Nanobody mutations against an elongation factor G-binding protein domain

The target is the bacterial elongation factor G-binding protein C-terminal treble-clef zinc-finger domain-containing protein.

Target sequence: MFRIESEKELLRAFRSRDRKHVELPKGTQLPLFVRNYLSWVDPYGVRVFLVFVAPGGKQATGIAFRRDQQGDPALAPKMCDWCRTSTDAEIGLLTTDVDSKRRVGVNLCLDLRCGERLEAQADRSGRSLQDDTAQLIERMARFASEALGYAPGSDA

Starting nanobody, numbered sequentially along the chain: QVQLVESGGGLVQPGGSLRLSCAASGITFRLYAAGWYRQAPGKQRELVARSYSGGATYYADSVKGRFTISRDNDKSTVYLQMNSLKPEDTAVYYCNIVPLIISGDGEKESWGQGTQVTVSS

Modelled complex:
Amino acid sequence: MFRIESEKELLRAFRSRDRKHVELPKGTQLPLFVRNYLSWVDPYGVRVFLVFVAPGGKQATGIAFRRDQQGDPALAPKMCDWCRTSTDAEIGLLTTDVDSKRRVGVNLCLDLRCGERLEAQADRSGRSLQDDTAQLIERMARFASEALGYAPGSDA
Amino acid sequence: QVQLVESGGGLVQPGGSLRLSCAASGITFRLYAAGWYRQAPGKQRELVARSYSGGATYYADSVKGRFTISRDNDKSTVYLQMNSLKPEDTAVYYCNIVPLIISGDGEKESWGQGTQVTVSS
């Protein structure tokens, strides 16, 4: 659990290259109390943002994704690479810039509502919600480190 | 408590039109995306159209040019104008609202009860 006290604090979680895109929906009240991770879709539906604290870290890490809204739904991936849900979820390609020349993508829940899907899965199957949530956060952190160059517990 | 009240479904001939409405209460509507899914018998539910609070819209390829989504934030209502209807549009249409922000504080999407749209060939 962590808090976001202000938009200035929120922006500091993101790399400087991403900050111009970071926009909370109008009417969002601060501070935000975050149980596991914070995500939101921008008011135009083009981007989804993620803020989390890596395991063992103290600073929030922010990632700005674009949502790939193209492609044949019949050919869309059926499983989120992070939460592993495969039913009723809108799964698609989320992309982010590594630098000015490179972009990377992962097949994820397009709205990053992975936590809600993990709850439903735990209710049906008796899986540990706590364990599944910890795995989700670890996969976020691994992506941030391996794809985007974040050091464990560091921020932009 | 969140409530979604849908209206506007029915039986129509191919080439006809229908307008669906969904009024939401119990939420701050501008903090939600609002839209429509449909599900035909034996098929998976699919997103038809979605309206974001900033005015952007999304449409499934199968309905582009025929369907128009709009929203009225002051009335907390989303509309789907369906023109040039085809038999393959026959389905139960569900209103759906999705919080734009997820922080783990119980934010959840909500669904209407569904309204039948039937396009007879």

All structures and binding outcomes here are computer predictions, not measurements.

The first mutant is A56V/S103E. Binder Ala56, in CDR2, rests against target Tyr44, and binder Ser103, in CDR3, forms a backbone hydrogen bond with target Arg35. Relative to the starting nanobody, which is the parent sequence for now, predicted binding deteriorates sharply. The mutant has no reliable pose from which to read new contacts. A branched valine may crowd Tyr44, or a long, charged glutamate may fit poorly near Arg35, but the effects cannot be separated.

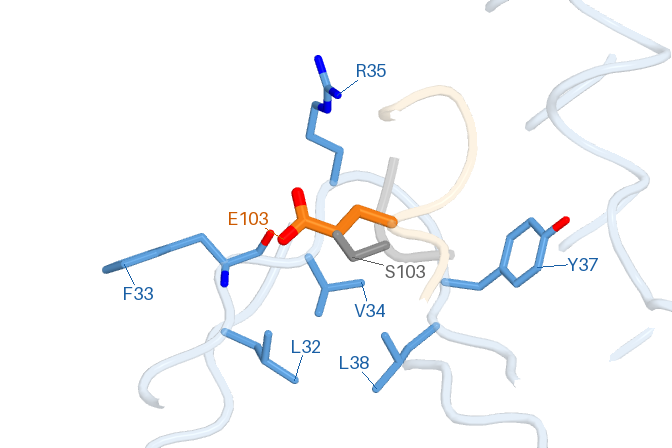
S103E beside target Phe33, Val34 and Arg35, with the old side chain in gray, the new one in orange and target residues in blue. Here and below, any dashes link polar atoms that lie close in one sampled model; only those that persist from model to model count as bonds in the text.

G104I changes a CDR3 glycine whose backbone hydrogen-bonds to target Arg35. Scored against the target, this mutant shows a large loss in predicted affinity. Its placement is too uncertain to assign contacts. Glycine takes little room and allows backbone angles that are difficult for other residues, so isoleucine may disturb the loop where it meets Arg35.

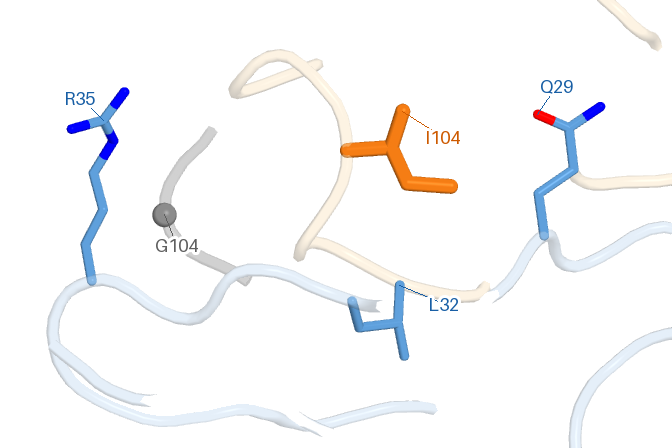
G104I laid onto the parent's pose, near target Gln29, Leu32 and Arg35.

L31W replaces the CDR1 leucine that lies against target Gly27. The mutant is predicted to bind far more loosely than the parent sequence, and no dependable complex emerges. Because Gly27 has no side chain, the leucine sits close to the backbone of a target loop, where a broad, rigid indole ring may not fit.

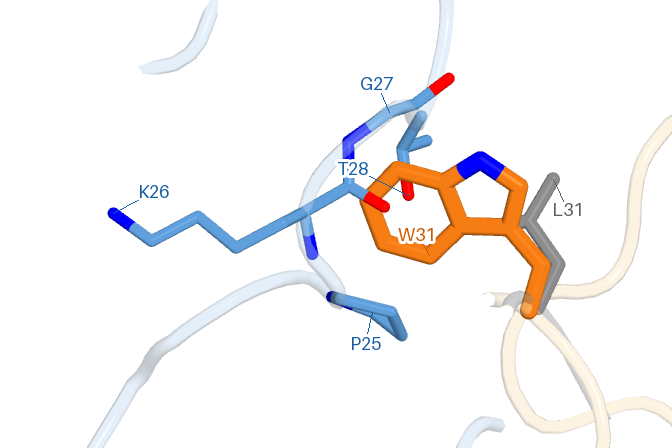
L31W laid onto the parent's pose, beside target Pro25, Lys26, Gly27 and Thr28.

G54S/I101T alters both CDR2 and CDR3. Binder Gly54 makes a backbone hydrogen bond with target Pro43, while binder Ile101 nestles against target Pro25, Thr28 and Trp40. The pair seems to hurt modelled binding badly and leaves the pose unresolved. Threonine offers less hydrophobic surface to the proline and tryptophan rings, and serine could strain the CDR2 backbone near Pro43. Either might be responsible.

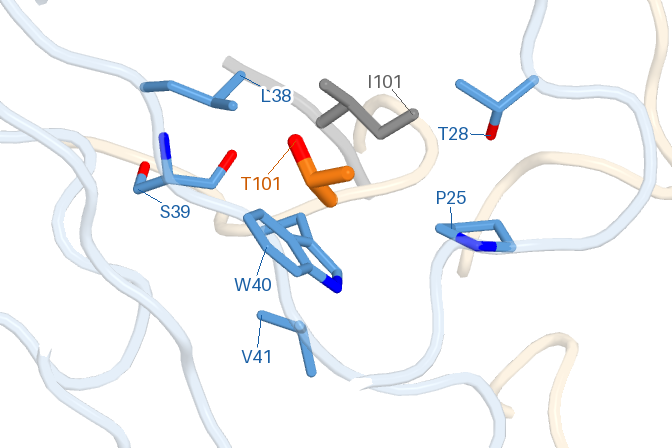
I101T laid onto the parent's pose, among target Pro25, Thr28 and Trp40.

G104S puts a small polar side chain on the CDR3 glycine that hydrogen-bonds to target Arg35. Compared with the parent sequence, predicted binding falls steeply. Again there is no trustworthy pose. Since serine fares poorly as well as isoleucine, the likely requirement is glycine's backbone freedom, or a space too tight for even a small side chain.

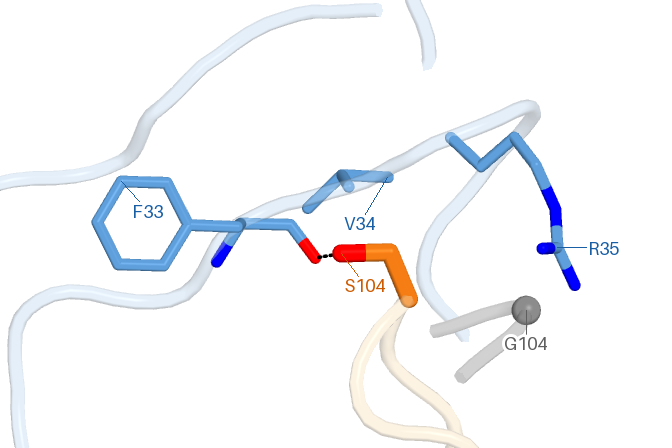
G104S near target Phe33, Val34 and Arg35.

S53V changes a CDR2 serine that only grazes target Pro43. The computed result is a large loss in affinity, with no settled position for the nanobody. So faint a contact does not explain the outcome. One possibility is that a beta-branched residue reshapes the loop between binder Tyr52, which lies against target Val41, Tyr44 and Gly45, and binder Gly54.

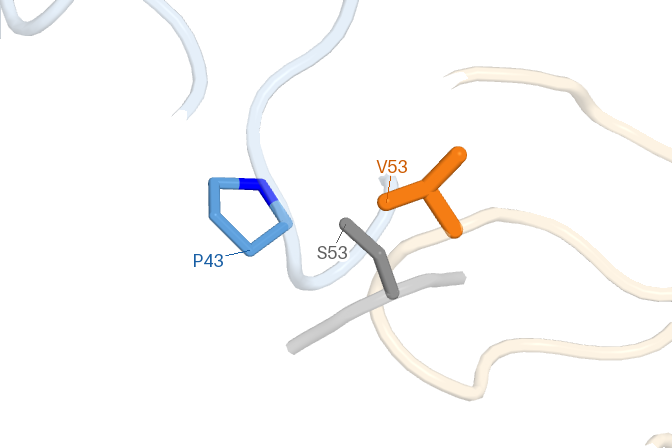
S53V next to target Pro43.

A56F/G104H places rings at two small binder residues: Ala56, which contacts target Tyr44, and Gly104, which hydrogen-bonds to target Arg35. This mutant is expected to bind much more weakly than the parent sequence. It cannot be placed with any certainty. Losing Gly104 could be enough, given the earlier mutations there, so the result says little about phenylalanine at position 56.

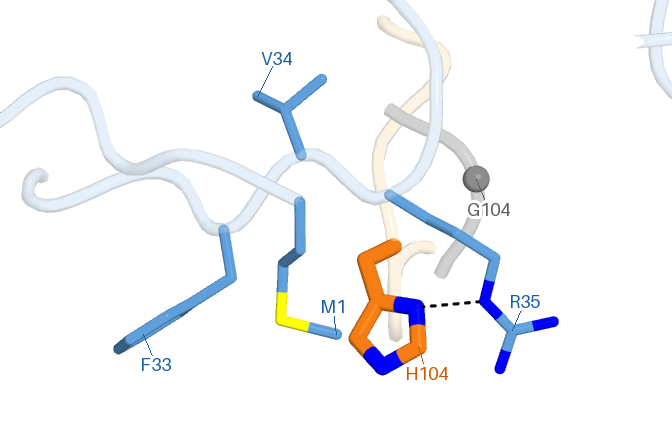
G104H near target Phe33, Val34 and Arg35.

L31W/G55R combines the tryptophan at binder Leu31, which lies against target Gly27, with an arginine at CDR2 Gly55, which just brushes target Pro43. Together they seem to do serious harm to predicted binding, and the pose is indeterminate. L31W already has this effect alone, so the contribution of the arginine is unknown.

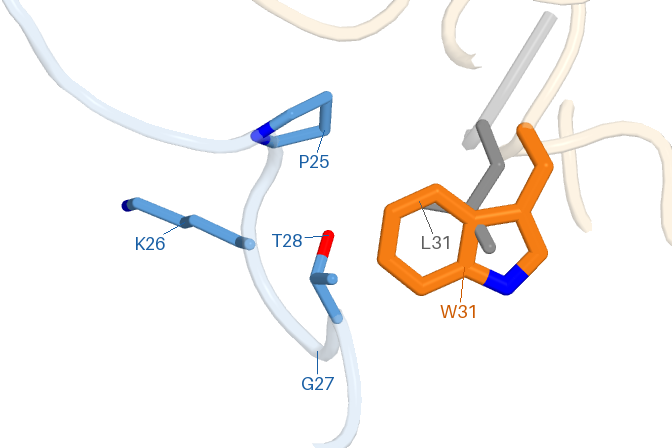
L31W beside target Pro25, Lys26, Gly27 and Thr28.

R30D/I102T reverses a charge in CDR1 and trims a side chain in CDR3. Binder Arg30 is in marginal contact with target Lys26. Binder Ile102 shares a backbone hydrogen bond with Ser39, on a target strand, and leans on target Arg113. Relative to the parent sequence, predicted binding improves. Asp30 still only skims Lys26, while Thr102 keeps both of isoleucine's interactions and also packs against Ser39. Aspartate plausibly suits a neighboring lysine better than arginine does, and threonine keeps a strand-friendly branched shape while being more polar. Neither is tested alone, and both are carried forward in the new parent sequence.

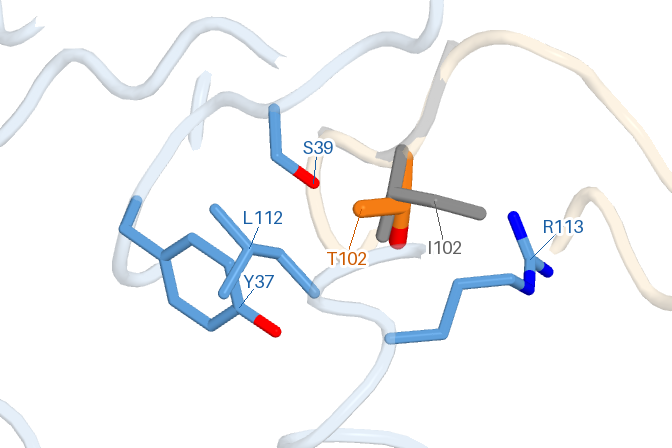
I102T beside target Tyr37, Ser39, Leu112 and Arg113.

S53I/V98E changes two binder residues with only light contacts in this parent, Ser53 to target Pro43 and CDR3 Val98 to target Arg113. Against the target, the mutant shows a large drop in computed affinity. No credible pose is available. Isoleucine is beta-branched like the valine tried at position 53 and may distort CDR2 in the same way. Glu98 might pair with target Arg113 or be repelled by target Glu116, but its effect is not isolated.

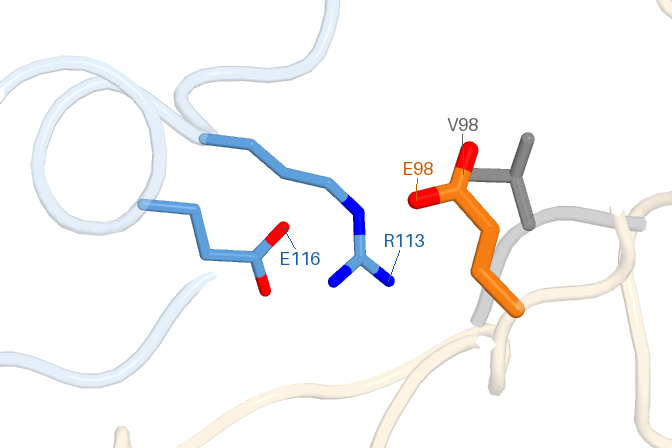
V98E near target Arg113 and Glu116.

In Y58K/D105E, the CDR2 residue is Tyr58, which touches target Gln69 in the starting design but has no persistent contact in the current parent. The CDR3 residue, Asp105, sits at the fringe of target Phe33 and Arg35. The mutant is predicted to bind more tightly. Lys58 forms a salt bridge with target Glu90, while Glu105 stays in loose contact with Phe33 and Arg35. The new charge pair is a plausible cause, though the longer glutamate may also contribute. Both mutations join the parent sequence.

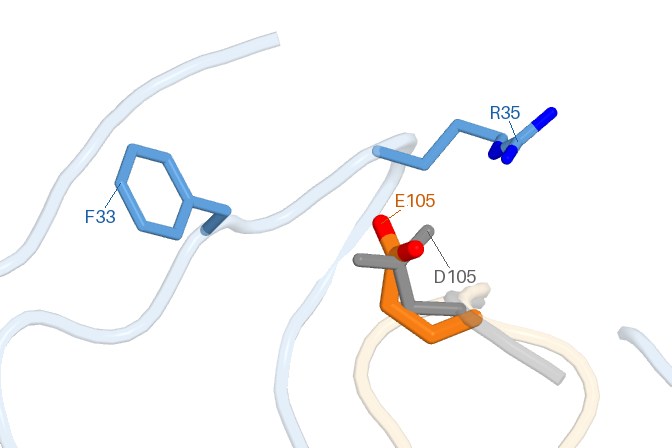
D105E next to target Phe33 and Arg35.

A56G removes the methyl group that binder Ala56 presses against target Tyr44. The mutation seems to help predicted binding greatly. Gly56 only lightly touches target Pro43 and Tyr44, so added contact at this position does not account for the gain. Glycine may relieve crowding or let CDR2 turn more comfortably against the target loop. That would fit the poor showing of valine and phenylalanine here, although both came with other mutations. A56G is kept in the parent sequence.

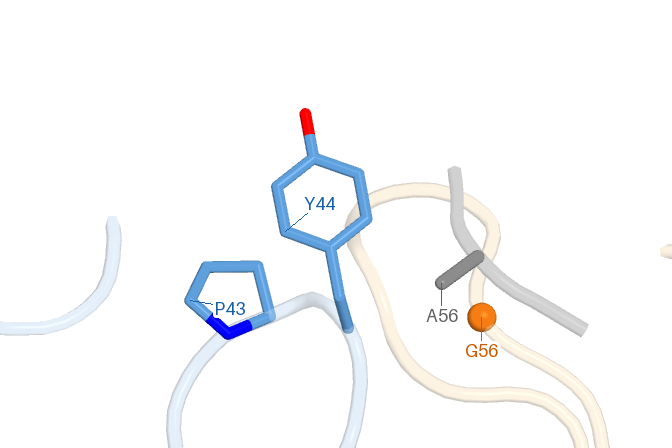
A56G beside target Pro43 and Tyr44.

S103G/K108P makes two changes in CDR3. In the current parent, Ser103 sits against target Val34 and keeps its backbone hydrogen bond with target Arg35, while Lys108 makes glancing contact with target Arg113 and Glu116. Relative to the parent sequence, predicted binding deteriorates. Gly103 retains the hydrogen bond but loses the Val34 packing, and Pro108 has no lasting contact. Packing against Arg113 also passes from binder Pro99 to binder Thr102. The missing serine side chain, a proline-induced shift in the loop, or both could be the cause.

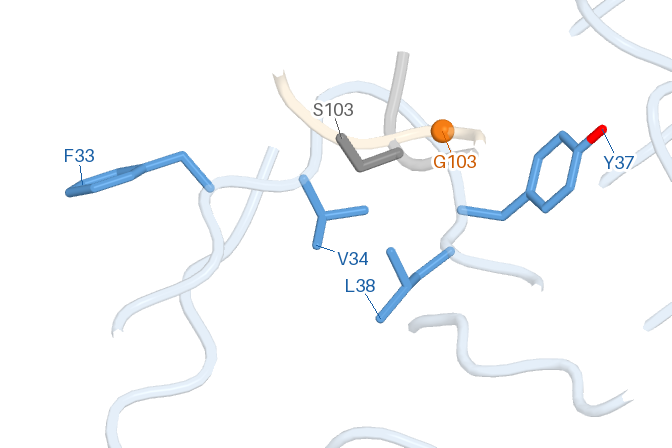
S103G among target Phe33, Val34, Tyr37 and Leu38.

G104I is now tried on the updated parent sequence, where binder Gly104 is only just in contact with target Arg35. The outcome is a large loss in modelled affinity. Ile104 grazes target Leu32, and the neighboring contacts rearrange. Binder Ile101 leaves target Pro25 and Thr28 for Leu38, and binder Ser103 loses its backbone hydrogen bond with Arg35. Binder Thr102 gains a hydrogen bond to the backbone of target Ser39 and packs against Arg113, evidently without making up the difference. This suggests that Gly104 matters by allowing the rest of CDR3 to seat properly.

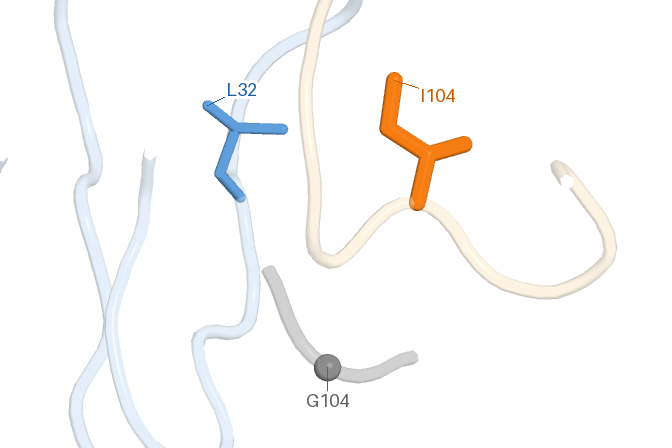
G104I near target Leu32, with the parent binder laid onto the mutant's pose.

S103G by itself removes the binder side chain that meets target Val34, at the residue whose backbone bonds to target Arg35. The mutant is predicted to bind more loosely than the parent sequence. Gly103 has only faint contacts with target Phe33, Val34, Arg35, Tyr37 and Leu38, and both the packing and the hydrogen bond are gone. Binder Arg50 also moves away from the like-charged target Arg67, with no net benefit. Serine probably steadies this stretch of CDR3, and its removal lowers predicted binding even without K108P.

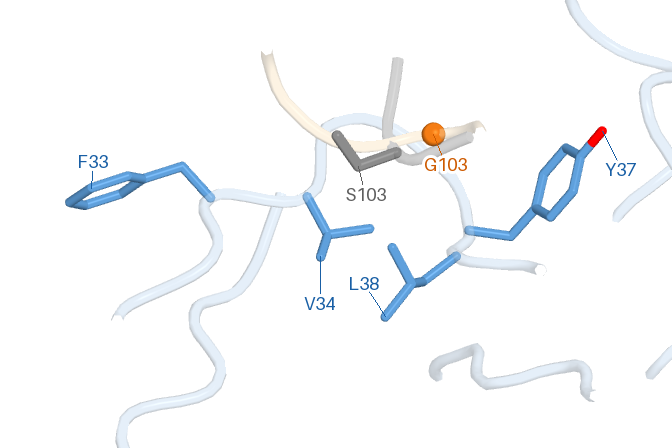
S103G alone, beside target Phe33, Val34, Tyr37 and Leu38.

The best design overall is R30D/A56G/Y58K/I102T/D105E. It has a confidently modelled interface and is predicted to bind far better than the starting nanobody.

Final sequence: QVQLVESGGGLVQPGGSLRLSCAASGITFDLYAAGWYRQAPGKQRELVARSYSGGGTKYADSVKGRFTISRDNDKSTVYLQMNSLKPEDTAVYYCNIVPLITSGEGEKESWGQGTQVTVSS

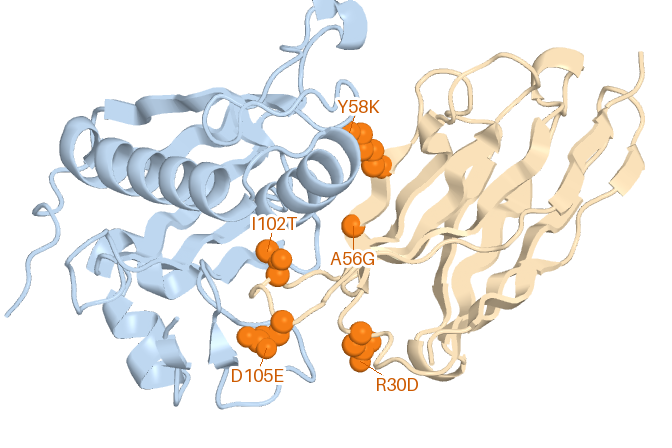
The final complex, with the target in pale blue, the binder in pale orange and the side chains that differ from the start as orange spheres.

Against this target, the predictions favor a CDR3 that pairs through its backbone, with binder Leu100, Thr102 and Ser103 bonding to target Val41, Ser39 and Arg35, respectively. Hydrophobic Leu100 and Ile101 cover target Pro25, and Ile101 also reaches Thr28 and Trp40. Binder position 102 accepts a small branched polar residue, 103 does better with serine than glycine, and 104 appears to need glycine. The backbones of binder Pro99 and Glu107 hydrogen-bond to target Arg113, and binder Glu105 rests on target Phe33.

In CDR2, the modelled interface uses aromatic Tyr52 against target Val41, Tyr44 and Gly45, with a hydrogen bond to Arg67, followed by a compact turn in which Gly54 bonds to target Pro43. Glycine at binder position 56 is the clearest single predicted gain. Binder Arg50 pairs with target Glu90. Lysine at 58 is also favored, though only as part of a double mutant, and its salt bridge is not a firm feature of the final complex. In CDR1, the favored design has leucine at 31 against target Pro25, Gly27 and Thr28, and aspartate at 30, also introduced in a pair, beside target Lys26.

The predictions argue against tryptophan at binder position 31, beta-branched residues at 53, glycine at 103 and a side chain at 104, and they give no support to added bulk at 56.